The target was a VOC family protein from Halorussus. Its site was a stretch of β-strands with neighbouring loops and a helix, where acidic side chains lay around a hydrophobic patch.

Target sequence: MELREVAIFTDDVLTTTKFYERVVGEPEVAEESMALFDVEGVEVLVHETYDPVPGDLPCEDHYTFAVADVDEAFARLSETNLSVHREPADYDWGRSAYLRHPDGRIVEITSA

Starting antibody Fv: VH: QVQLQQSGPRLVRPSQTLSLTCAISGDSVTNKTIYWSWIRQSPSRGLEWLGRTLYYKFPYNYYAVSVKSRITVNPDTSRNQFTLQLNSVTPEDTALYYCARLKYIKINNFVFDYWGQGTLVTVSS VL: QSALTQPASVSGSPGQSITISCTGTSSVLGDDNSVSWYQQHPDKAPKVLLYDTSKRPSGVSSRFSGSKSGNTASLTISGLQAEDQADYHCSSDVHGIGTVFGGGTKLTVL

Predicted structure:
């Protein structure tokens, strides 16, 4: 299991992007609604907030971890104090699942 | 070498949807550091940027205010191409349409380094 | 509000130097903005000449140079040649708006 992405949601993408540029260096790309930074192989995504509708991906700050087998990891983690936000499914970037801590925080697990 | 090849109808009737396709070779529509863009040119308005798409997990789109209520730009990852749809066209949408690759240089600094061949679209009854 | 203003036309003789200006407001072409320049021959797509105000892509002649002072960018063509007869467009990328193009300048080589 390895950390792959850190997602940061903000109402002010430009200001937040300029802040992280000072901390970690030039982004790989920056545009109106998002920016990406490569920090030692981890993507730091700065993303604008939105009001999600049912079926949308999470619009909340979260960590993404890559695993060898998403279904196996999901089954094991589902036996813990985490609740299911989204069951394992196939996306254009790979197989992913989303779990929610009782304090409301989201974790994504994704295929390596 | 990056090449952009445009296709689509050259005559569109008022109130219909203008649809164009741009096929990419030498790069990928999913390249997360590259925007894929549409620009048009007319004698009265010159060059006018319409919109762009950046793909990272899913498309991030940004549209010019003048057309944002009518425009959609979609990547097609399976065919390595992207499309323009402009709804409810009028004769004022008659123009030479280009697709272009927009390369990120730094914050607020981009360049259109590769352009398609252009498609003259006439909106007429 | 403001856009990029270019002269409608300029002319010069072979061997001369000419300059094409591109002017905007501080929100469009101020300190936080860079300019790109595109050359367009008749019936052809635009082609990038300069980006990041003064940088030349590989294959672009050193006769083309660019600068910016205040809210005005300049494209200078030295040693003017007949094939330089074309339209020239400036552009800037503006946060909250997108890409803005100038009206274009027709260069005639006499």
């Amino acid at each position: 299991m390895e950390l792959r992405e850190v997602a940061i949601f903000t109402d002010d993408v430009l200001t937040t992007t300029k802040f992280y540029e000072r901390v970690v260096g030039e982004p790989e790309v920056a545009e109106e609604s998002m920016a990406l930074f490569d920090v030692e192989g981890v993507e730091v995504l700065v993303h604008e907030t939105y009001d999600p509708v049912p079926g949308d991906l999470p619009c909340e700050d979260h960590y993404t971890f890559a695993v060898a087998d998403v279904d196996e990891a999901f089954a094991r983690l589902s036996e813990t104090n985490l609740s299911v936000h989204r069951e394992p499914a196939d996306y254009d970037w790979g197989r992913s699942a989303y779990l929610r801590h009782p304090d409301g925080r989201i974790v994504e697990i994704t295929s390596a | 070498q990056v090449q952009l090849q445009q296709s689509g109808p050259r005559l569109v009737r008022p109130s219909q949807t203008l649809s164009l396709t741009c096929a990419i070779s030498g790069d990928s529509v999913t390249n997360k550091t590259i925007y894929w863009s549409w620009i048009r040119q007319s004698p009265s308005r010159g060059l006018e940027w319409l919109g762009r798409t950046l793909y990272y997990k899913f498309p991030y789109n940004y549209y010019a205010v003048s057309v944002k209520s009518r425009i959609t730009v979609n990547p097609d990852t399976s065919r390595n191409q992207f499309t323009l749809q402009l709804n409810s066209v009028t004769p004022e949408d008659t123009a030479l349409y280009y697709c272009a690759r927009l390369k990120y240089i730094k914050i607020n600094n981009f360049v259109f380094d590769y352009w398609g061949q252009g498609t003259l679209v006439t909106v007429s009854s | 509000q403001s856009a990029l203003t270019q002269p409608a036309s300029v002319s010069g003789s072979p061997g001369q130097s000419i300059t094409i200006s591109c002017t905007g407001t501080s929100s469009v072409l101020g300190d936080d903005n860079s300019v790109s320049w595109y050359q367009q021959h008749p019936d052809k797509a635009p082609k990038v000449l300069l980006y990041d105000t003064s940088k030349r892509p590989s294959g672009v002649s050193s006769r083309f140079s660019g600068s910016k002072s205040g809210n005005t960018a300049s494209l200078t063509i030295s040693g003017l040649q007949a094939e330089d007869q074309a339209d020239y467009h400036c552009s800037s990328d503006v946060h909250g708006i997108g890409t803005v193009f100038g009206g274009g300048t027709k260069l005639t080589v006499l």

Numbering is sequential along each chain and follows no antibody scheme. Binder residues carry VH or VL, and all others are the target's. All structures and binding outcomes here were computed, not measured. Each step was made on the best variant so far, called the working design, and compared with it.

The first step was VH I105T in CDR-H3, where the isoleucine only grazed Glu26. Predicted binding held, and the working design stayed as it was. Threonine made the same marginal contact, so this side chain probably contributed little.

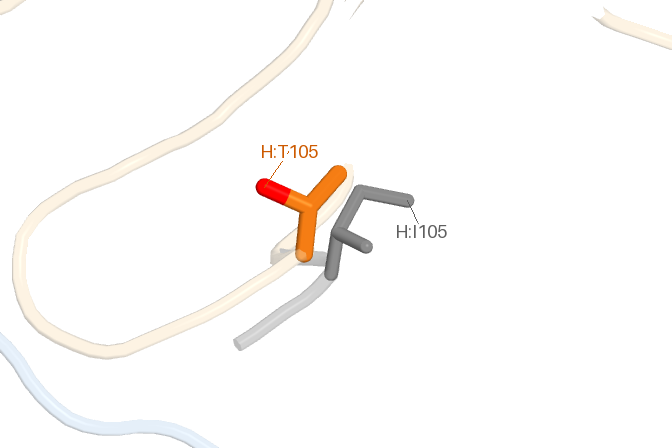
VH I105T, with the old side chain gray and the new one orange; target residues, blue in the close-ups, are too distant to be drawn here. Dashes in these pictures mark polar contacts in a single prediction; the text follows the consensus of the predictions, so the two can differ.

Next came VH R52S with VH Y56F, both in CDR-H2. The arginine brushed Glu31 and Glu32, while the tyrosine hydrogen-bonded to Glu5 and lay against Glu5, Met34, Leu36 and Leu45. Against the working design, the variant was predicted to bind far more weakly and was dropped. It could not be placed reliably on the target. Losing the hydroxyl, the positive charge or both may have been responsible.

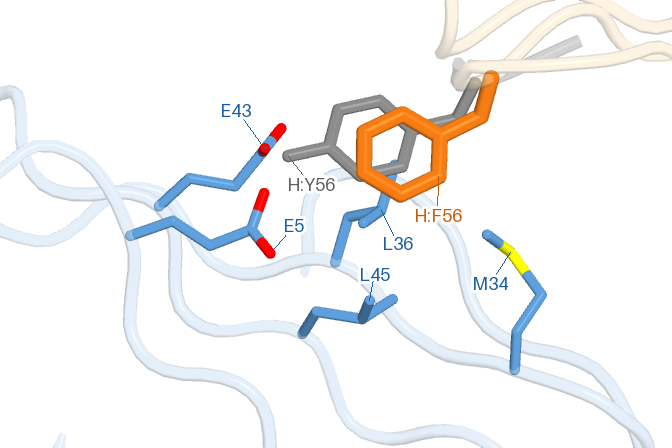
VH Y56F with Glu5, Met34, Leu36, Glu43 and Leu45.

VL G96V replaced a CDR-L3 glycine whose backbone hydrogen-bonded to Glu32. The prediction was a worse binder, so glycine stayed. Valine kept the backbone bond, but VH Tyr56 lost contact with Met34. A β-branched residue may have strained the loop, though the contacts gave no clear explanation.

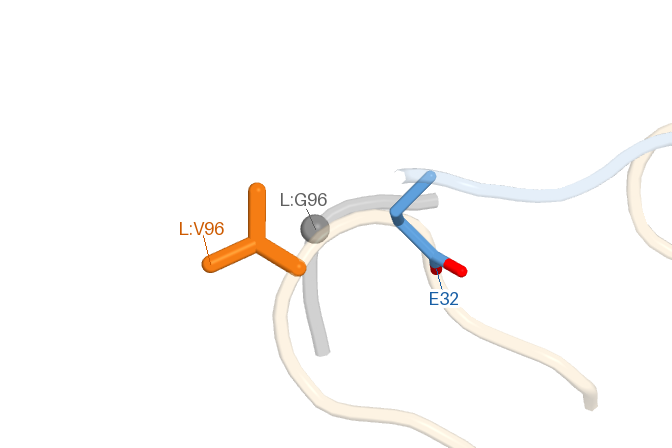
VL G96V beside Glu32.

The following step paired VL G96K, at that same glycine, with VH Y60F in CDR-H2, where the tyrosine touched Met34 and hydrogen-bonded to His47. Modelled affinity was about unchanged, and neither substitution was kept. Phenylalanine gave up the hydrogen bond but rested against Met34, Leu45 and His47. Lysine retained the backbone bond and lay along Glu32. Apparently neither the hydroxyl nor the glycine was indispensable, although opposing effects could have cancelled.

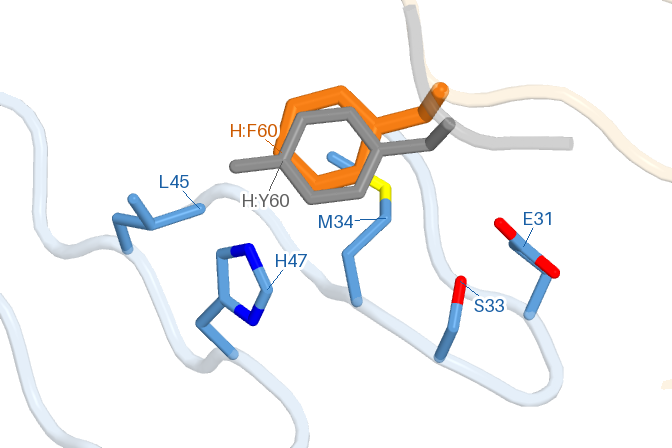
VH Y60F with Glu31, Ser33, Met34, Leu45 and His47.

VH K32V and VH Y55N were then made together. The CDR-H1 lysine touched Leu36 and formed a salt bridge with Glu43, and the CDR-H2 tyrosine hydrogen-bonded to Asp92. Predicted binding worsened sharply, and the pair was set aside. No dependable bound structure emerged. Valine could not form the salt bridge and asparagine may have been too short to reach Asp92, but their effects were not separated.

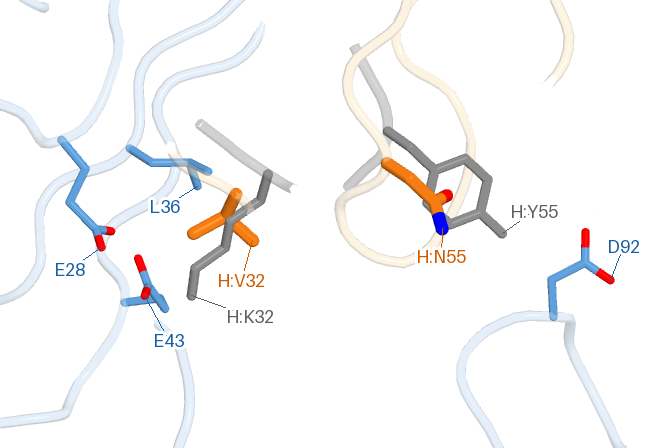
VH K32V and VH Y55N with Glu28, Leu36, Glu43 and Asp92.

VH Y56A, on its own, changed the tyrosine that bonded to Glu5 and covered Met34, Leu36 and Leu45. This variant was computed to bind far more weakly than the working design and was discarded. Its position on the target was uncertain. Here the loss belonged to one substitution, probably because a methyl group could neither cover the hydrophobic patch nor bond to the glutamate at its edge.

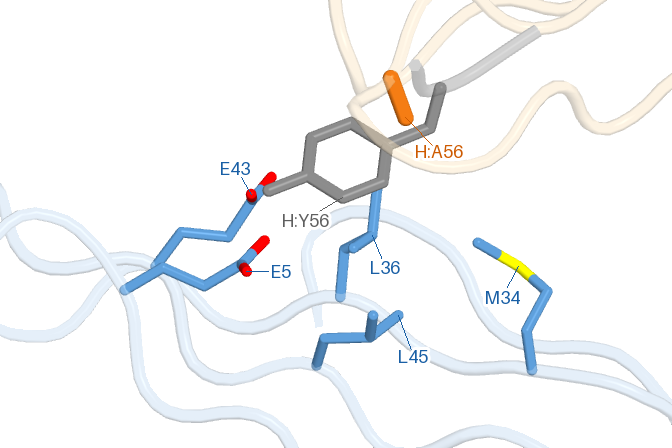
VH Y56A with Glu5, Met34, Leu36, Glu43 and Leu45.

VH Y56A was also combined with VH K32R, at the lysine that met Leu36 and Glu43. The result was a far worse predicted binder, with no settled placement, and it was not kept. Arginine preserved the positive charge but evidently could not make up for the missing ring.

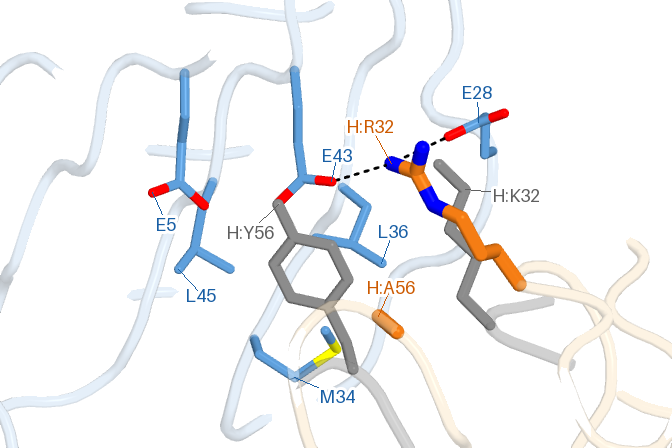
VH K32R and VH Y56A with Glu5, Glu28, Met34, Leu36, Glu43 and Leu45.

Another step joined VH Y56I, at the tyrosine over the hydrophobic patch, to VH F58Y, at a CDR-H2 phenylalanine that touched Leu57. Per the model, affinity fell steeply, and both were left behind. There was no trustworthy complex to inspect. Isoleucine is hydrophobic but lacks tyrosine's flat ring and hydroxyl, which plausibly explained the loss, though the second substitution may have contributed.

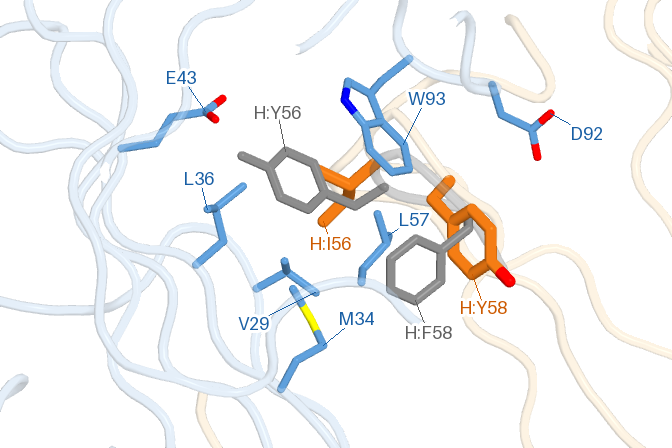
VH Y56I and VH F58Y with Val29, Met34, Leu36, Glu43, Leu57, Asp92 and Trp93.

VL D93Y changed a CDR-L3 aspartate that had no consistent contact with the target. Predicted binding improved, and this became the working design. The tyrosine leaned on Glu32 and hydrogen-bonded to it, while VL His95 lost its own bond to that residue. VH Arg52 gained salt bridges with Glu31 and Glu32, and VH Ile107 reached Lys18. The benefit could have come from these contacts or from removing a negative charge near an acidic loop.

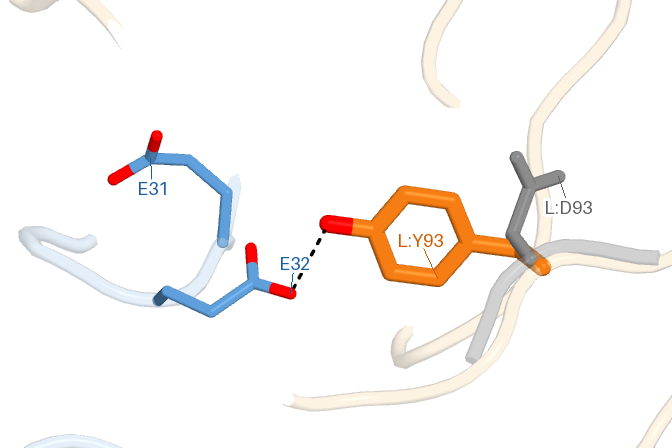
VL D93Y beside Glu31 and Glu32.

VH Y104F came with VL H95Y. The CDR-H3 tyrosine lay along Glu28, Val29 and Ala30, and the CDR-L3 histidine touched Leu14 and Glu32. The variant was predicted to bind more tightly than the working design, and both substitutions were carried forward. VH Phe104 kept its neighbours and added Pro27, while VL Tyr95 touched the same residues as the histidine. A less polar ring may have suited the surface around Pro27, but neither substitution was tested alone.

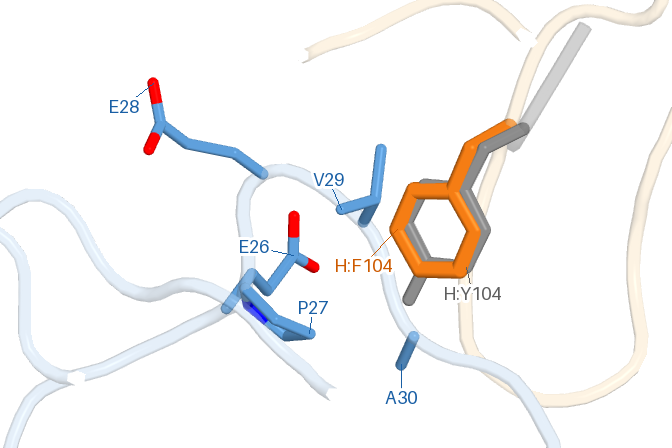
VH Y104F with Glu26, Pro27, Glu28, Val29 and Ala30.

The next pair was VH K57V and VL Y95L. The CDR-H2 lysine formed salt bridges with Glu5 and Glu108 and rested on Trp93, and the tyrosine met Leu14 and Glu32. The computed result was a far worse binder, which was dropped. Valine kept only Trp93, leucine kept only Glu32, and VH Arg52 lost its bridge to Glu32. Leaving Glu5 and Glu108 without their positive partner was a likely cost, possibly compounded by the loss of Leu14.

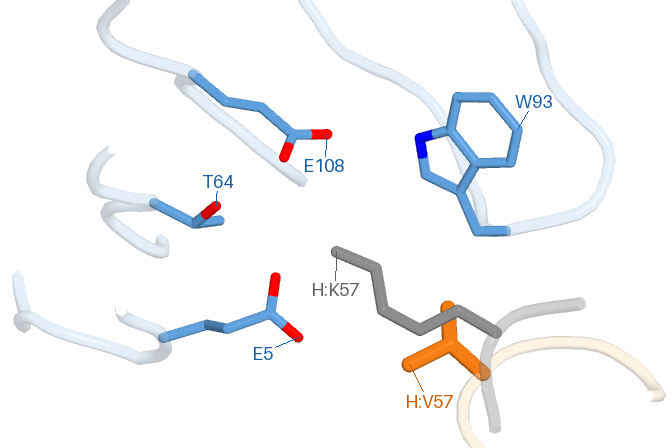
VH K57V with Glu5, Thr64, Trp93 and Glu108.

VH Y35P was tried alongside VL Y95R. The CDR-H1 tyrosine touched Val29 and Glu31, and the CDR-L3 tyrosine touched Leu14 and Glu32. Modelled affinity rose, and both entered the working design. Arginine kept those contacts and hydrogen-bonded to the backbone of Glu31 and Glu32, while proline touched only Glu31. Elsewhere VH Thr33 met Glu28, VH Leu54 met Glu31 and VH Ile107 met Glu21, although VH Arg52 lost its bridge to Glu32. A positive hydrogen-bond donor probably suited the acidic loop, and the smaller proline may have let its neighbours settle closer; the credit could not be divided.

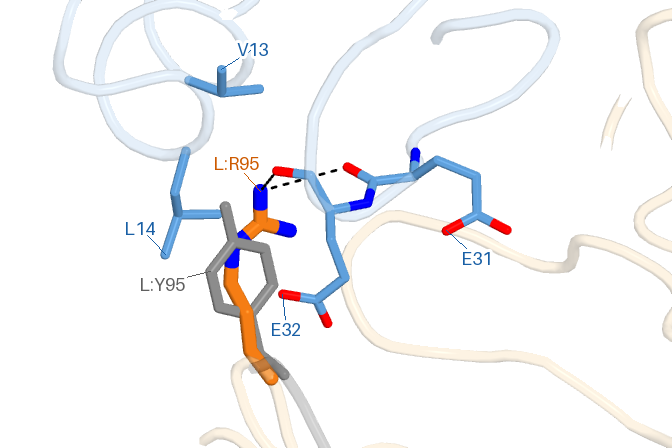
VL Y95R with Val13, Leu14, Glu31 and Glu32.

VH K57D and VH I107W followed. The lysine now bridged to Glu5 and rested on Trp93, and the CDR-H3 isoleucine sat against Thr17, Lys18 and Glu21 on the helix. Predicted binding worsened greatly, and neither was kept. Aspartate retained Trp93 and found a salt bridge with Arg4, but put its negative charge close to Glu5. Tryptophan touched Leu14, Thr17, Lys18 and Ala30, giving up Glu21. Repulsion from Glu5 was a plausible cause, though the bulky ring may also have mattered.

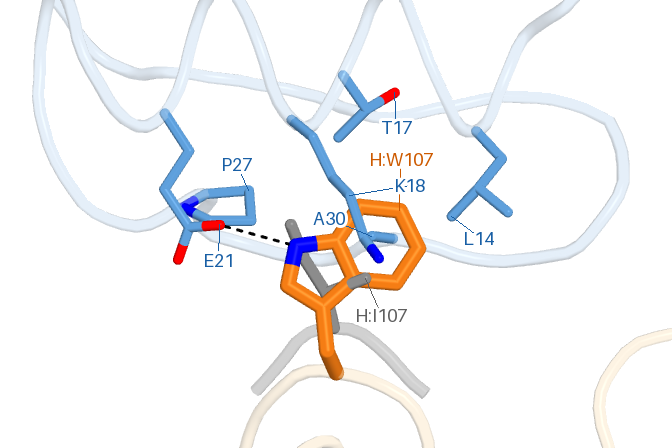
VH I107W with Leu14, Thr17, Lys18, Glu21, Pro27 and Ala30.

VL Y93S replaced the tyrosine that hydrogen-bonded to Glu32. The variant and the working design were predicted to bind about equally, so tyrosine stayed. Serine made no lasting target contact. The bond therefore seemed dispensable, suggesting that the earlier gain at this position came mainly from removing aspartate.

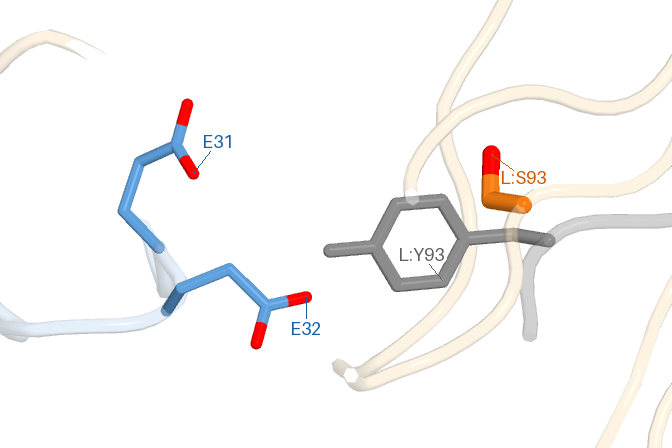
VL Y93S beside Glu31 and Glu32.

VH L54W enlarged a CDR-H2 leucine that touched Val29, Glu31 and Met34. The prediction was a worse binder, and leucine was retained. Tryptophan kept those contacts and added Leu36, and VH Lys32 and VH Tyr62 also gained partners. However, VH Tyr60 no longer lay against His47, and VL Arg95 lost its bond to the Glu31 backbone. The larger ring probably shifted the surrounding interface at a cost the new contacts did not repay.

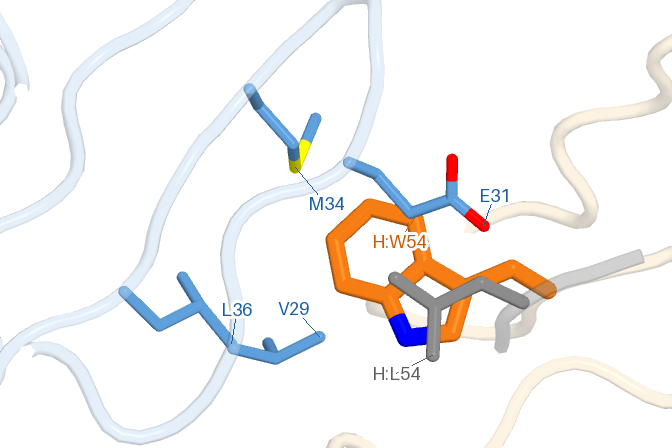
VH L54W with Val29, Glu31, Met34 and Leu36.

VH K57H was combined with VH F104V. The lysine engaged Glu5 and Trp93, and the phenylalanine spanned Pro27 to Ala30. Per the model, the pair lowered affinity, and it was not adopted. Histidine stayed on Trp93 without the salt bridge, and valine reached only Val29. VH Pro35 and VH Leu54 also lost Glu31. Both the missing charge and the reduced coverage could have contributed.

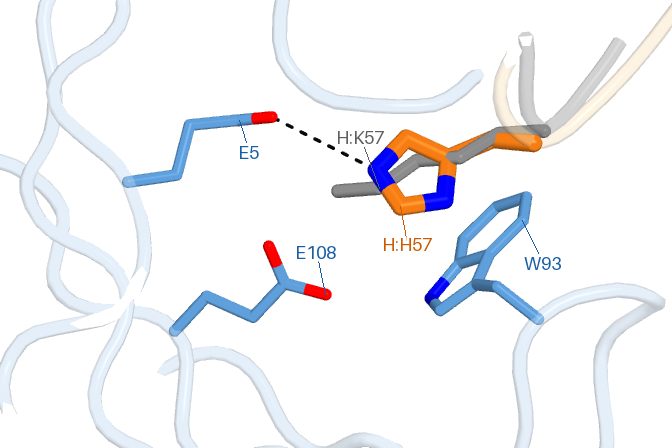
VH K57H with Glu5, Trp93 and Glu108.

The best design overall carried VH Y35P, VH Y104F, VL D93Y and VL H95R. It was predicted to bind far better than the start, with a confidently modelled interface.

Final sequence: VH: QVQLQQSGPRLVRPSQTLSLTCAISGDSVTNKTIPWSWIRQSPSRGLEWLGRTLYYKFPYNYYAVSVKSRITVNPDTSRNQFTLQLNSVTPEDTALYYCARLKFIKINNFVFDYWGQGTLVTVSS VL: QSALTQPASVSGSPGQSITISCTGTSSVLGDDNSVSWYQQHPDKAPKVLLYDTSKRPSGVSSRFSGSKSGNTASLTISGLQAEDQADYHCSSYVRGIGTVFGGGTKLTVL

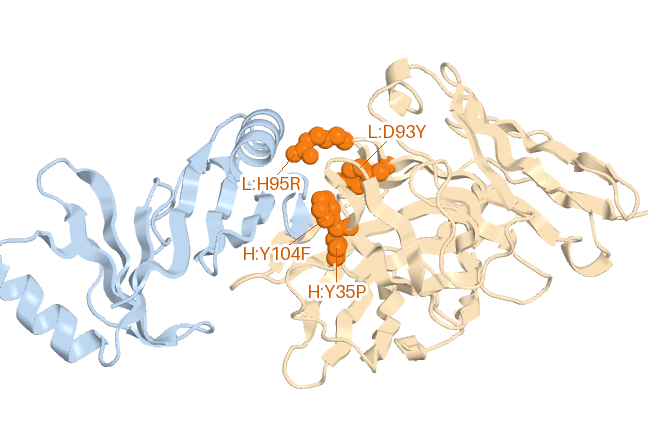
The final complex, with the target pale blue, the binder pale orange and the side chains that differ from the start as orange spheres.

The predictions favored a binder anchored through CDR-H2, with VH Tyr56 covering Met34, Leu36 and Leu45 while bonding to Glu5, and a medium-sized hydrophobic residue, VH Leu54, nearby. Aromatic rings extended the interface, VH Phe104 along Pro27 to Ala30 and VH Tyr60 against Met34 and His47, and neither position appeared to need a hydroxyl. VH Ile107 covered the helix.

Around that core they favored positive side chains facing glutamates: VH Lys57 at Glu5, VH Lys32 at Glu43, and VH Arg52 and VL Arg95 at the Glu31–Glu32 loop, although this evidence came from paired substitutions. VL position 93 did better uncharged, as either tyrosine or serine. The predictions argued against aspartate near the target's glutamates, giving up those positive charges, replacing VH Tyr56, tryptophan at VH position 54 and valine at VL position 96.